# Shaping an antibody against an archaeal Lrp-family regulator

The surface this antibody covers consists mainly of a helix, the loop after it and part of a nearby strand, with charged side chains scattered among nonpolar ones. It belongs to an archaeal DNA-binding transcriptional regulator of the Lrp family.

Target sequence: MSVGFVLINVTPGKERDVFDLLLKEPDIPEIYPLFGEYDLIAKVMVKDFDQLSDIVFNRIRKINGVTDTKTLTGGKF

Starting antibody Fv: VH: QVQLVQSGAEVKKPGASVKVSCKASGYTDDGYRIHWVRQAPGQGLEWMGYIGSNNGVTKYNEKFKGKATMTSDTSASTAYMELSSLRSDDTAVYYCARDERGLLGLDYWGQGTTVTVSS VL: DIVMTQSPSTLSASVGDRVTITCKASQSVSYLLAWYQQKPGKAPKLLISDASNLQSGVPSRFSGSGSGTEFTLTISSLQPDDFATYFCQQEYFQVGTFGQGTKLEIK

Backbone model:
């Protein structure tokens, strides 16, 4: 199981549209709007890093209105 | 094409439990959710919850927390829903259904499993 | 808890009629609303997703509209095959709440 927290910036005015599209992603169980440097944060939960990378590049970054992303992978103590 | 095939009808006594299966065929490795929907005789559709195919994350309708347990076996492409402590008002048809990736509507439905609870 | 309320609960109509079914949400669900048709003894069939997006194989006489809290399903010219029960469902809150249903009966 791979967990990534993806911080997402969007074109002003596209926040609701991008949020609504990400709700349609079964591999994104949690998504929240933010104030500050980023507009949204998505919790991506998938089988491995290859799937996480596929979600970020092909399912998030390709959405019309997404301007940049930062992926924080889960650590273990 | 995607097909969802559910286990056969069940007749149970009050206090027993039942486990309904939902086997998917024609799948890709893409993520999806399997939803469970109840329909009592002559009544409407009642959403019970879902389970995610790639992450096992469950969401339950509050009404069914503690009553229903949703699990999956990804190697068998099969989802399960178990009802515990059955009562006569649990008599219903139980459907599994799938939302397609990128579509929130439930576009594939199982045939339904009739569970009858009677003494 | 979000409540989805359909009206009317029962609708009697004749072949050729235009019918409208309304679904109201207790809170905004954006455009994330689906409509289903169900015939006795059968599983529901998805007609419309995203409030207005007609599914493949569904006749063009079906249409959906609305956003936020109010949605409608319209059948422009009722056919014999359209007598069934219709349900709306929201998925915006990741809780798939259904409306109570609208039974469409032959007059």
């Amino acid at each position: 199981m791979s967990v990534g927290f993806v911080l997402i910036n969007v074109t002003p005015g596209k926040e609701r549209d991008v949020f609504d599209l990400l709700l349609k992603e079964p591999d994104i169980p949690e998504i929240y709007p933010l104030f500050g440097e980023y507009d949204l944060i998505a919790k991506v939960m998938v089988k491995d890093f290859d799937q996480l990378s596929d979600i970020v590049f092909n399912r998030i970054r390709k959405i019309n209105g997404v301007t940049d992303t930062k992926t924080l992978t889960g650590g273990k103590f | 094409q995607v097909q969802l095939v559910q286990s056969g009808a069940e007749v149970k006594k009050p206090g027993a439990s039942v486990k309904v299966s939902c086997k998917a065929s024609g799948y890709t490795d893409d993520g999806y959710r399997i939803h469970w929907v109840r329909q009592a005789p002559g009544q409407g559709l009642e959403w019970m919850g879902y389970i995610g195919s790639n992450n096992g994350v469950t969401k339950y309708n509050e009404k069914f927390k503690g009553k229903a347990t949703m699990t999956s076996d990804t190697s068998a492409s099969t989802a399960y829903m178990e009802l515990s402590s059955l009562r006569s008002d649990d008599t219903a048809v139980y459907y599994c259904a799938r939302d397609e990736r990128g579509l929130l509507g439930l576009d594939y439905w199982g045939q339904g499993t009739t569970v009858t609870v009677s003494s | 808890d979000i409540v989805m309320t359909q009206s009317p609960s029962t609708l009697s109509a004749s072949v050729g009629d235009r019918v409208t079914i309304t679904c109201k949400a207790s809170q905004s669900v954006s455009y994330l609303l689906a409509w289903y048709q169900q015939k006795p003894g059968k599983a529901p069939k998805l007609l419309i997703s995203d409030a207005s997006n007609l599914q493949s194989g569904v006749p063009s006489r079906f249409s959906g509209s609305g956003s936020g809290t109010e949605f409608t399903l319209t059948i422009s010219s009722l056919q014999p095959d359209d007598f069934a029960t219709y349900f709306c469902q929201q998925e915006y809150f990741q809780v798939g709440t259904f409306g109570q249903g609208t039974k469409l009966e032959i007059k």

Numbering is sequential along each chain and follows no antibody scheme. All structures and outcomes here are computed, and none has been checked by experiment. Each variant is made from and compared with the reference, the best design so far.

## Variant 1

Would ordering heavy-chain G31S + L103F give me a better predicted binder than the starting design?

Result: Yes, a better predicted binder, and it becomes the reference. Heavy-chain G31 only grazes target P26 and D27, whereas serine adds a small hydroxyl side chain and hydrogen-bonds to D27. Position 103 stays marginal to target K24. Heavy-chain N54 trades packing against target D27 for a bond to Q51, and heavy-chain R101 loses its salt bridge to target E25. The serine bond plausibly helps, but neither substitution is tested alone.

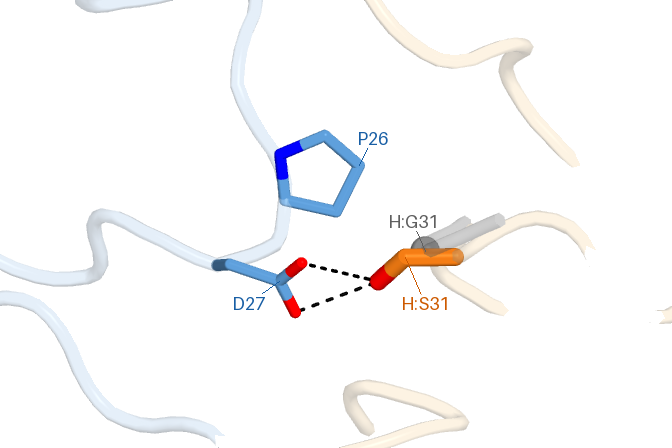
Heavy-chain G31S beside target P26 and D27, with the old residue gray, the new one orange and the target blue. Dashes in these pictures mark polar contacts in a single prediction; the discussion ignores those that don't recur across predictions.

## Variant 2

In which direction is heavy-chain R33S + light-chain S30W predicted to shift affinity?

Result: Downward; predicted affinity drops sharply, and no reliable pose emerges. In the reference, heavy-chain R33 bonds to the backbone of target E25 and lies against P26, while light-chain S30 bonds to target D20. Serine probably lacks arginine's reach, and tryptophan may crowd a small polar site.

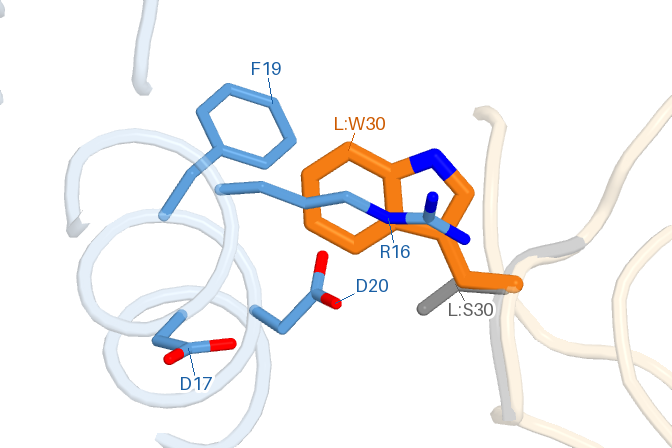
Light-chain S30W, drawn on the reference pose, near target R16, F19 and D20.

## Variant 3

How would heavy-chain R33N + N55M change engagement with the target?

Result: It greatly weakens predicted engagement. Heavy-chain N33 still meets target P26 but lacks the bond to the E25 backbone. Heavy-chain M55 rests against target M1, V46 and K47, without asparagine's bonds to the P26 and M45 backbones. The antibody adopts a different pose, which suggests these bonds help position it.

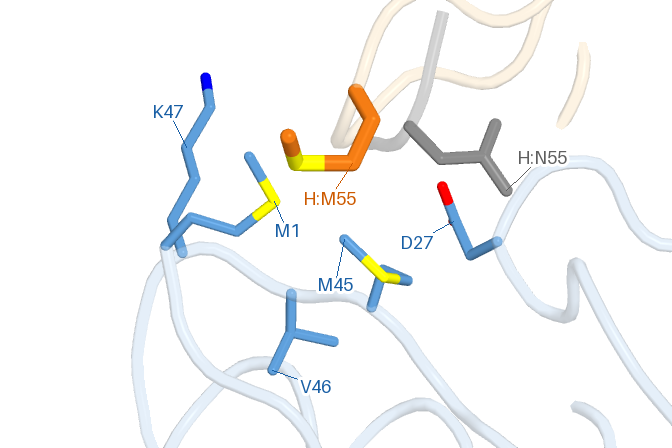
Heavy-chain N55M, with the reference overlaid on the variant's pose, near target M1, M45, V46 and K47.

## Variant 4

Is binding gained or reduced with heavy-chain V57R + light-chain S28Q + D50Q + Y92H?

Result: Predicted binding is greatly reduced, and the complex cannot be modelled with confidence. Neutral glutamine cannot keep light-chain D50's salt bridge to target K24. Arginine brings charge where heavy-chain V57 meets nonpolar target P29 and M45, and histidine may cover target F19 and L23 less well than light-chain Y92. Any of these could contribute.

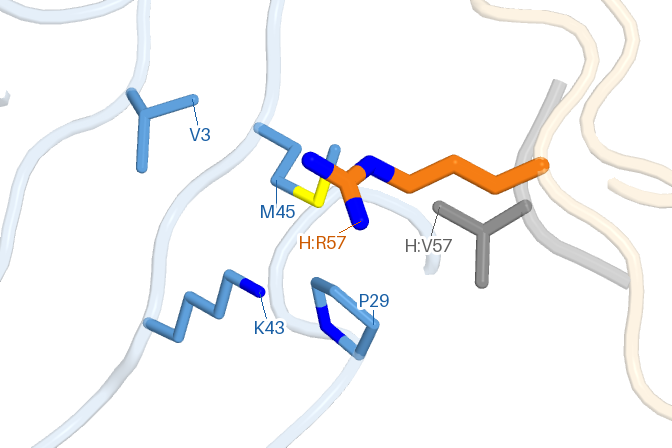
Heavy-chain V57R, drawn on the reference pose, near target P29, K43 and M45.

## Variant 5

Is heavy-chain V57N + F103S + light-chain S30W + Y92M a stronger or weaker binder than the reference?

Result: Much weaker in prediction, with no dependable pose. Polar asparagine may suit target P29 and M45 less well than valine does. The light-chain substitutions also put at risk a bond to target D20 and aromatic packing against F19 and L23.

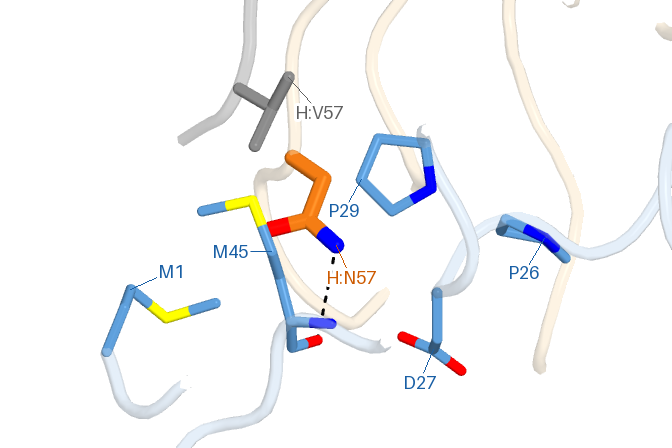
Heavy-chain V57N near target P29 and M45.

## Variant 6

How would heavy-chain F103W + light-chain Q94G change the interaction with the target?

Result: It is predicted to weaken it greatly. Glycine removes the light-chain side chain that leans on target L23. Heavy-chain W103 still only brushes target K24, and neighbouring heavy-chain G102 loses its backbone bond to that lysine. The larger ring appears to offer nothing in return.

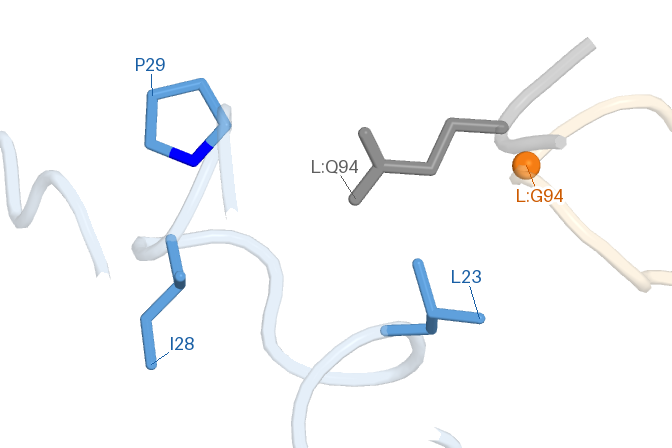
Light-chain Q94G near target L23, I28 and P29.

## Variant 7

Would ordering heavy-chain S31T + V57L give me a better binder than I have now?

Result: No, a far worse predicted binder. Heavy-chain T31 lies against target P26 and gives up serine's bond to D27, while heavy-chain L57 keeps valine's partners. The added bulk may disturb a close fit. Heavy-chain R101 regains its salt bridge to target E25 and light-chain Q94 bonds to the target L23 backbone, so the contacts only partly explain the drop.

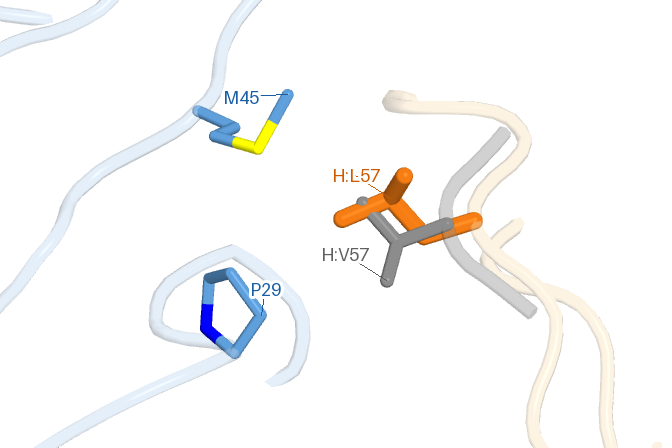
Heavy-chain V57L beside target P29 and M45.

## Variant 8

Which way is affinity expected to move with heavy-chain R33I + light-chain Y31I?

Result: Steeply downward in prediction, leaving the pose uncertain. Isoleucine's side chain cannot donate the hydrogen bond that heavy-chain R33 gives the target E25 backbone. It may also replace light-chain Y31 poorly against target D20.

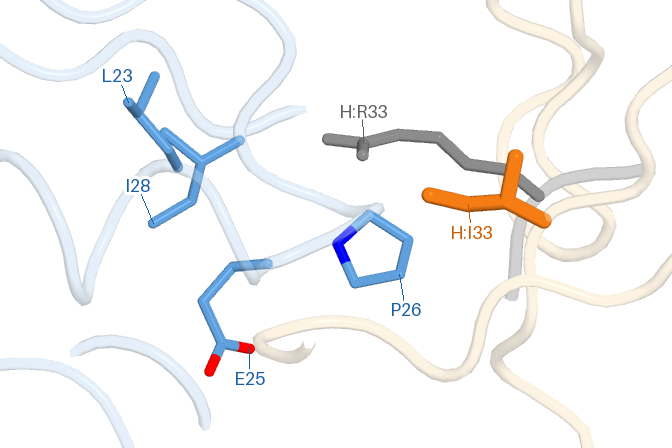
Heavy-chain R33I, drawn on the reference pose, near target L23, E25 and P26.

## Variant 9

What would heavy-chain G52S + S53P + L104M + light-chain G96A do to engagement?

Result: It strengthens predicted engagement, and all four substitutions enter the reference. Heavy-chain S52 just reaches target P26, and heavy-chain M104 keeps leucine's contact with target K24 but not L23. Heavy-chain P53 and light-chain A96 make no lasting target contact.

Light-chain F93 takes over from Y92 against target F19, and light-chain Q94 gains a bond to the target L23 backbone. Replacing glycines and adding proline restricts backbone motion, so the benefit may come from loop shape.

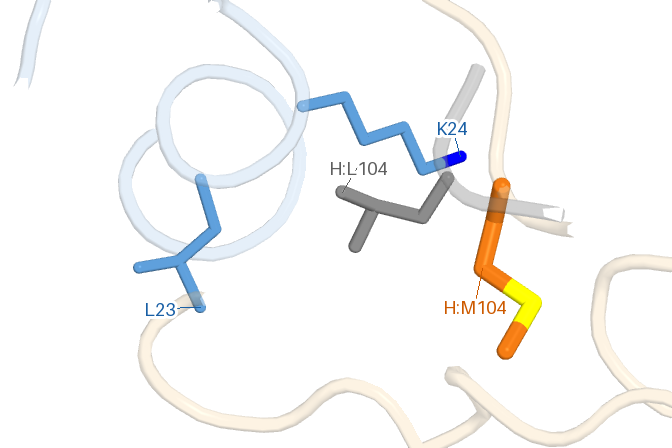
Heavy-chain L104M beside target L23 and K24.

## Variant 10

Does heavy-chain R101Y + light-chain S30H gain or lose binding?

Result: It loses a great deal of predicted binding and yields no trustworthy pose. Heavy-chain R101 lies against target P26 and R59 and, in this reference, pairs with target D27. Tyrosine would ease the repulsion from R59 but forfeit the salt bridge. Histidine may also disrupt light-chain S30's bond to target D20.

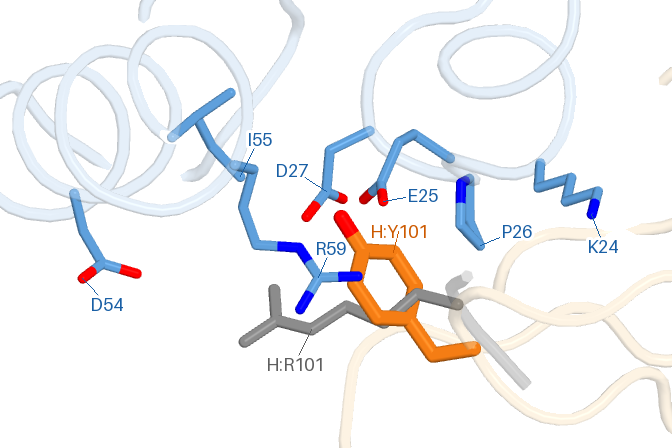
Heavy-chain R101Y, drawn on the reference pose, near target P26, D27 and R59.

## Variant 11

Is heavy-chain R101H + M104L + light-chain S28E + L32R stronger or weaker than the reference?

Result: Far weaker as computed, with no convincing placement on the target. Histidine is shorter than arginine and mostly neutral, so it probably cannot keep the salt bridge to target D27. Light-chain L32R puts a charge where leucine meets nonpolar target L23. Leucine at heavy-chain 104 is tolerated in earlier references, making it a less likely cause.

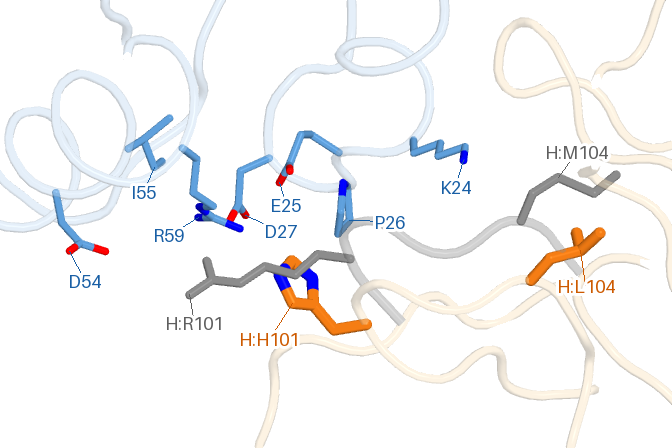
Heavy-chain R101H + M104L near target K24, P26, D27 and R59.

## Variant 12

How would the interaction change with heavy-chain M104Q + light-chain Q94V?

Result: It is expected to weaken severely, and the pose is unresolved. Light-chain Q94 bonds to the backbones of target L23 and I28, which valine's side chain cannot do. At heavy-chain 104, glutamine may fit the hydrocarbon stem of target K24 less well than methionine or leucine.

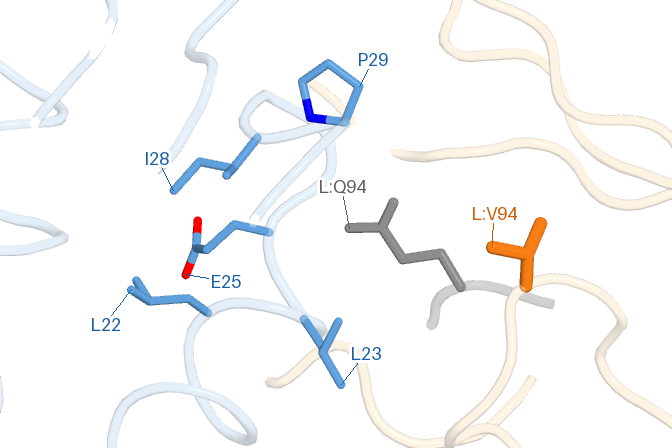
Light-chain Q94V, drawn on the reference pose, near target L23, I28 and P29.

## Variant 13

Would ordering heavy-chain Y32V + light-chain S28V give me a better binder?

Result: Yes, a better predicted binder, which becomes the reference. Heavy-chain V32 skims target P26 as tyrosine does, and light-chain V28 loses serine's faint contact with target R16. These contacts do not explain the gain.

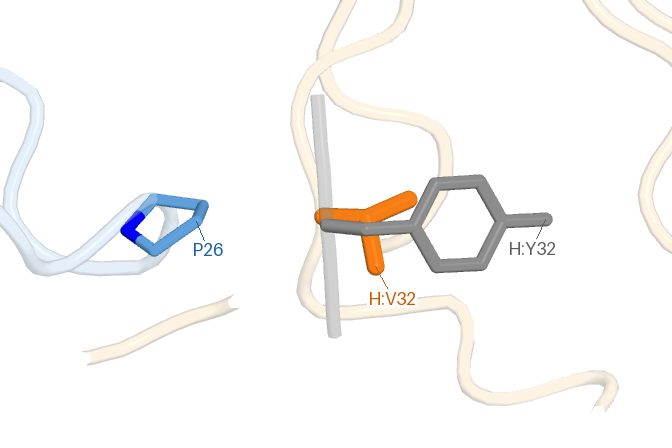
Heavy-chain Y32V beside target P26.

## Variant 14

In which direction does heavy-chain V32Y + S52G + F103K + light-chain F93L shift predicted affinity?

Result: Downward, by a large predicted margin. Light-chain L93 keeps contact with target F19 and adds L23, while heavy-chain K103 stays peripheral. However, heavy-chain R33 loses its bond to the target E25 backbone, and heavy-chain N54 loses those to target D27 and Q51. Reverting heavy-chain 32 and 52 may unsettle these neighbours.

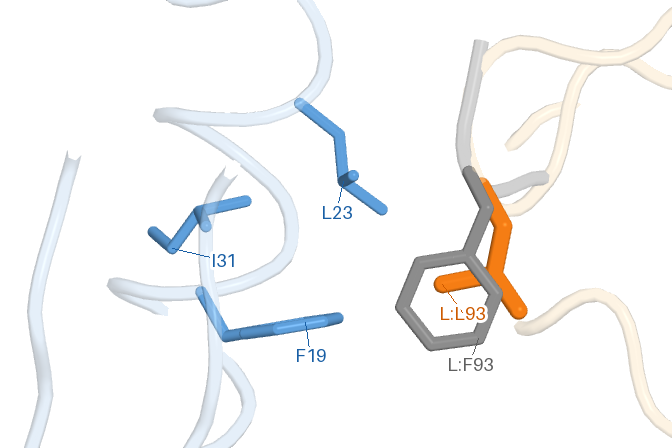
Light-chain F93L near target F19, L23 and I31.

## Variant 15

Is binding gained or reduced with heavy-chain V32Y + S52G + F103L + light-chain Y31R?

Result: Greatly reduced in the prediction. Light-chain Y31 rests on target D20 and K24, whereas arginine finds no stable partner despite the nearby acid. Heavy-chain M104 also leaves target K24. With the same two reversions as in variant 14, heavy-chain R33 and N54 again lose bonds, here to the target L23 backbone and Q51 respectively.

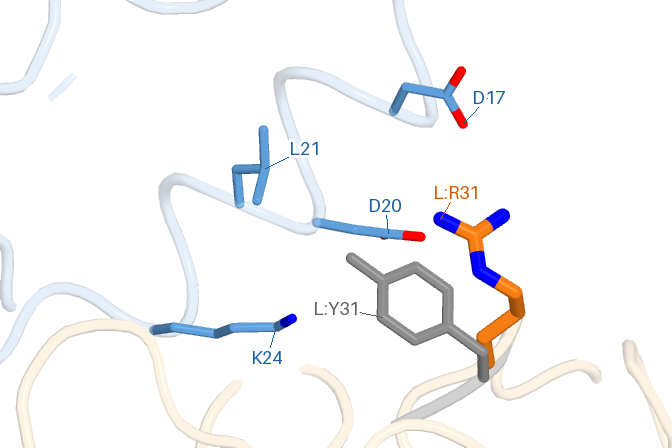
Light-chain Y31R near target D20, L21 and K24.

## Variant 16

Does heavy-chain F103L + light-chain D50S make a stronger or weaker binder than the reference?

Result: A much weaker predicted binder. Light-chain S50 hardly reaches target K24 and cannot form aspartate's salt bridge. Heavy-chain M104 and light-chain Y31 also lose their packing against that lysine, and light-chain L32 leaves target L23. The charge pair may organize the surrounding contacts, although its effect is not isolated.

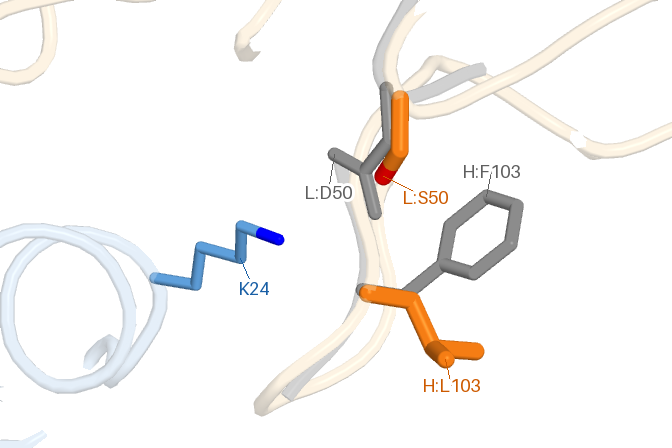
Light-chain D50S + heavy-chain F103L beside target K24.

## Variant 17

How would heavy-chain V57W + F103M + light-chain Y92L + F93S change the interaction?

Result: It is predicted to weaken it greatly, with no credible pose. Leucine cannot keep light-chain Y92's hydrogen bond to target R16, and serine removes the ring that covers target F19. Tryptophan may be too large for valine's place against target P29 and M45.

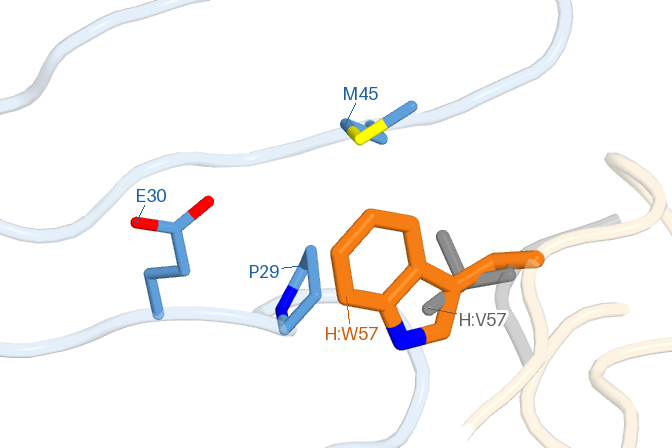
Heavy-chain V57W, drawn on the reference pose, near target P29, E30 and M45.

## The resulting design

Variant 13 is the best overall, with a far better predicted interface than the start. It carries heavy-chain G31S + Y32V + G52S + S53P + L103F + L104M and light-chain S28V + G96A.

Final sequence: VH: QVQLVQSGAEVKKPGASVKVSCKASGYTDDSVRIHWVRQAPGQGLEWMGYISPNNGVTKYNEKFKGKATMTSDTSASTAYMELSSLRSDDTAVYYCARDERGFMGLDYWGQGTTVTVSS VL: DIVMTQSPSTLSASVGDRVTITCKASQVVSYLLAWYQQKPGKAPKLLISDASNLQSGVPSRFSGSGSGTEFTLTISSLQPDDFATYFCQQEYFQVATFGQGTKLEIK

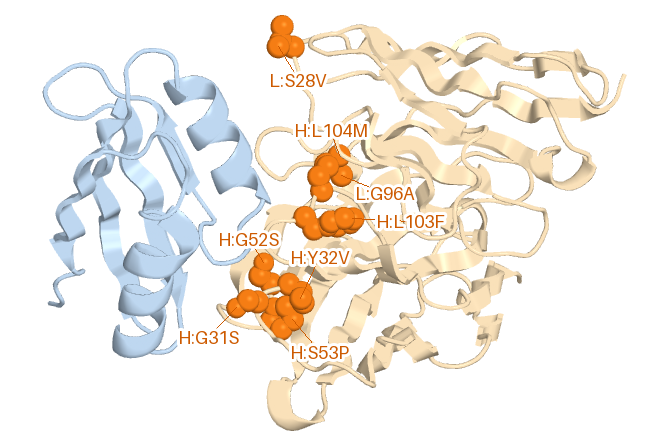
The whole final complex, with the target pale blue, the binder pale orange and side chains that differ from the start as orange spheres.

## What does this target want from a binder?

Every variant combines substitutions, so preferences at single positions are inferences.

Along the target's loop and strand, the predictions favor side chains that hydrogen-bond to exposed backbone: heavy-chain R33 to target L23 and E25, heavy-chain N55 to target P26 and M45, and light-chain Q94 to target L23 and I28. Small polar heavy-chain S31 and N54 suit target D27. Compact heavy-chain V57 fits target P29 and M45, and the long heavy-chain R101 lies against target P26.

On the helix, they favor enclosing target K24 with the acid of light-chain D50, the backbone of heavy-chain G102, and packing from heavy-chain M104 and light-chain Y31. Small polar light-chain S30 suits target D20, while light-chain L32, Y92 and F93 give nonpolar or aromatic cover to target L23 and F19.

The predictions disfavor variants that remove these bonding groups, put charge against nonpolar patches, or enlarge heavy-chain 57 or light-chain 30. An extra salt bridge is no guarantee, since the one from heavy-chain R101 to target E25 appears in several much poorer variants. The favored designs keep the central bonding residues and mostly change those beside them.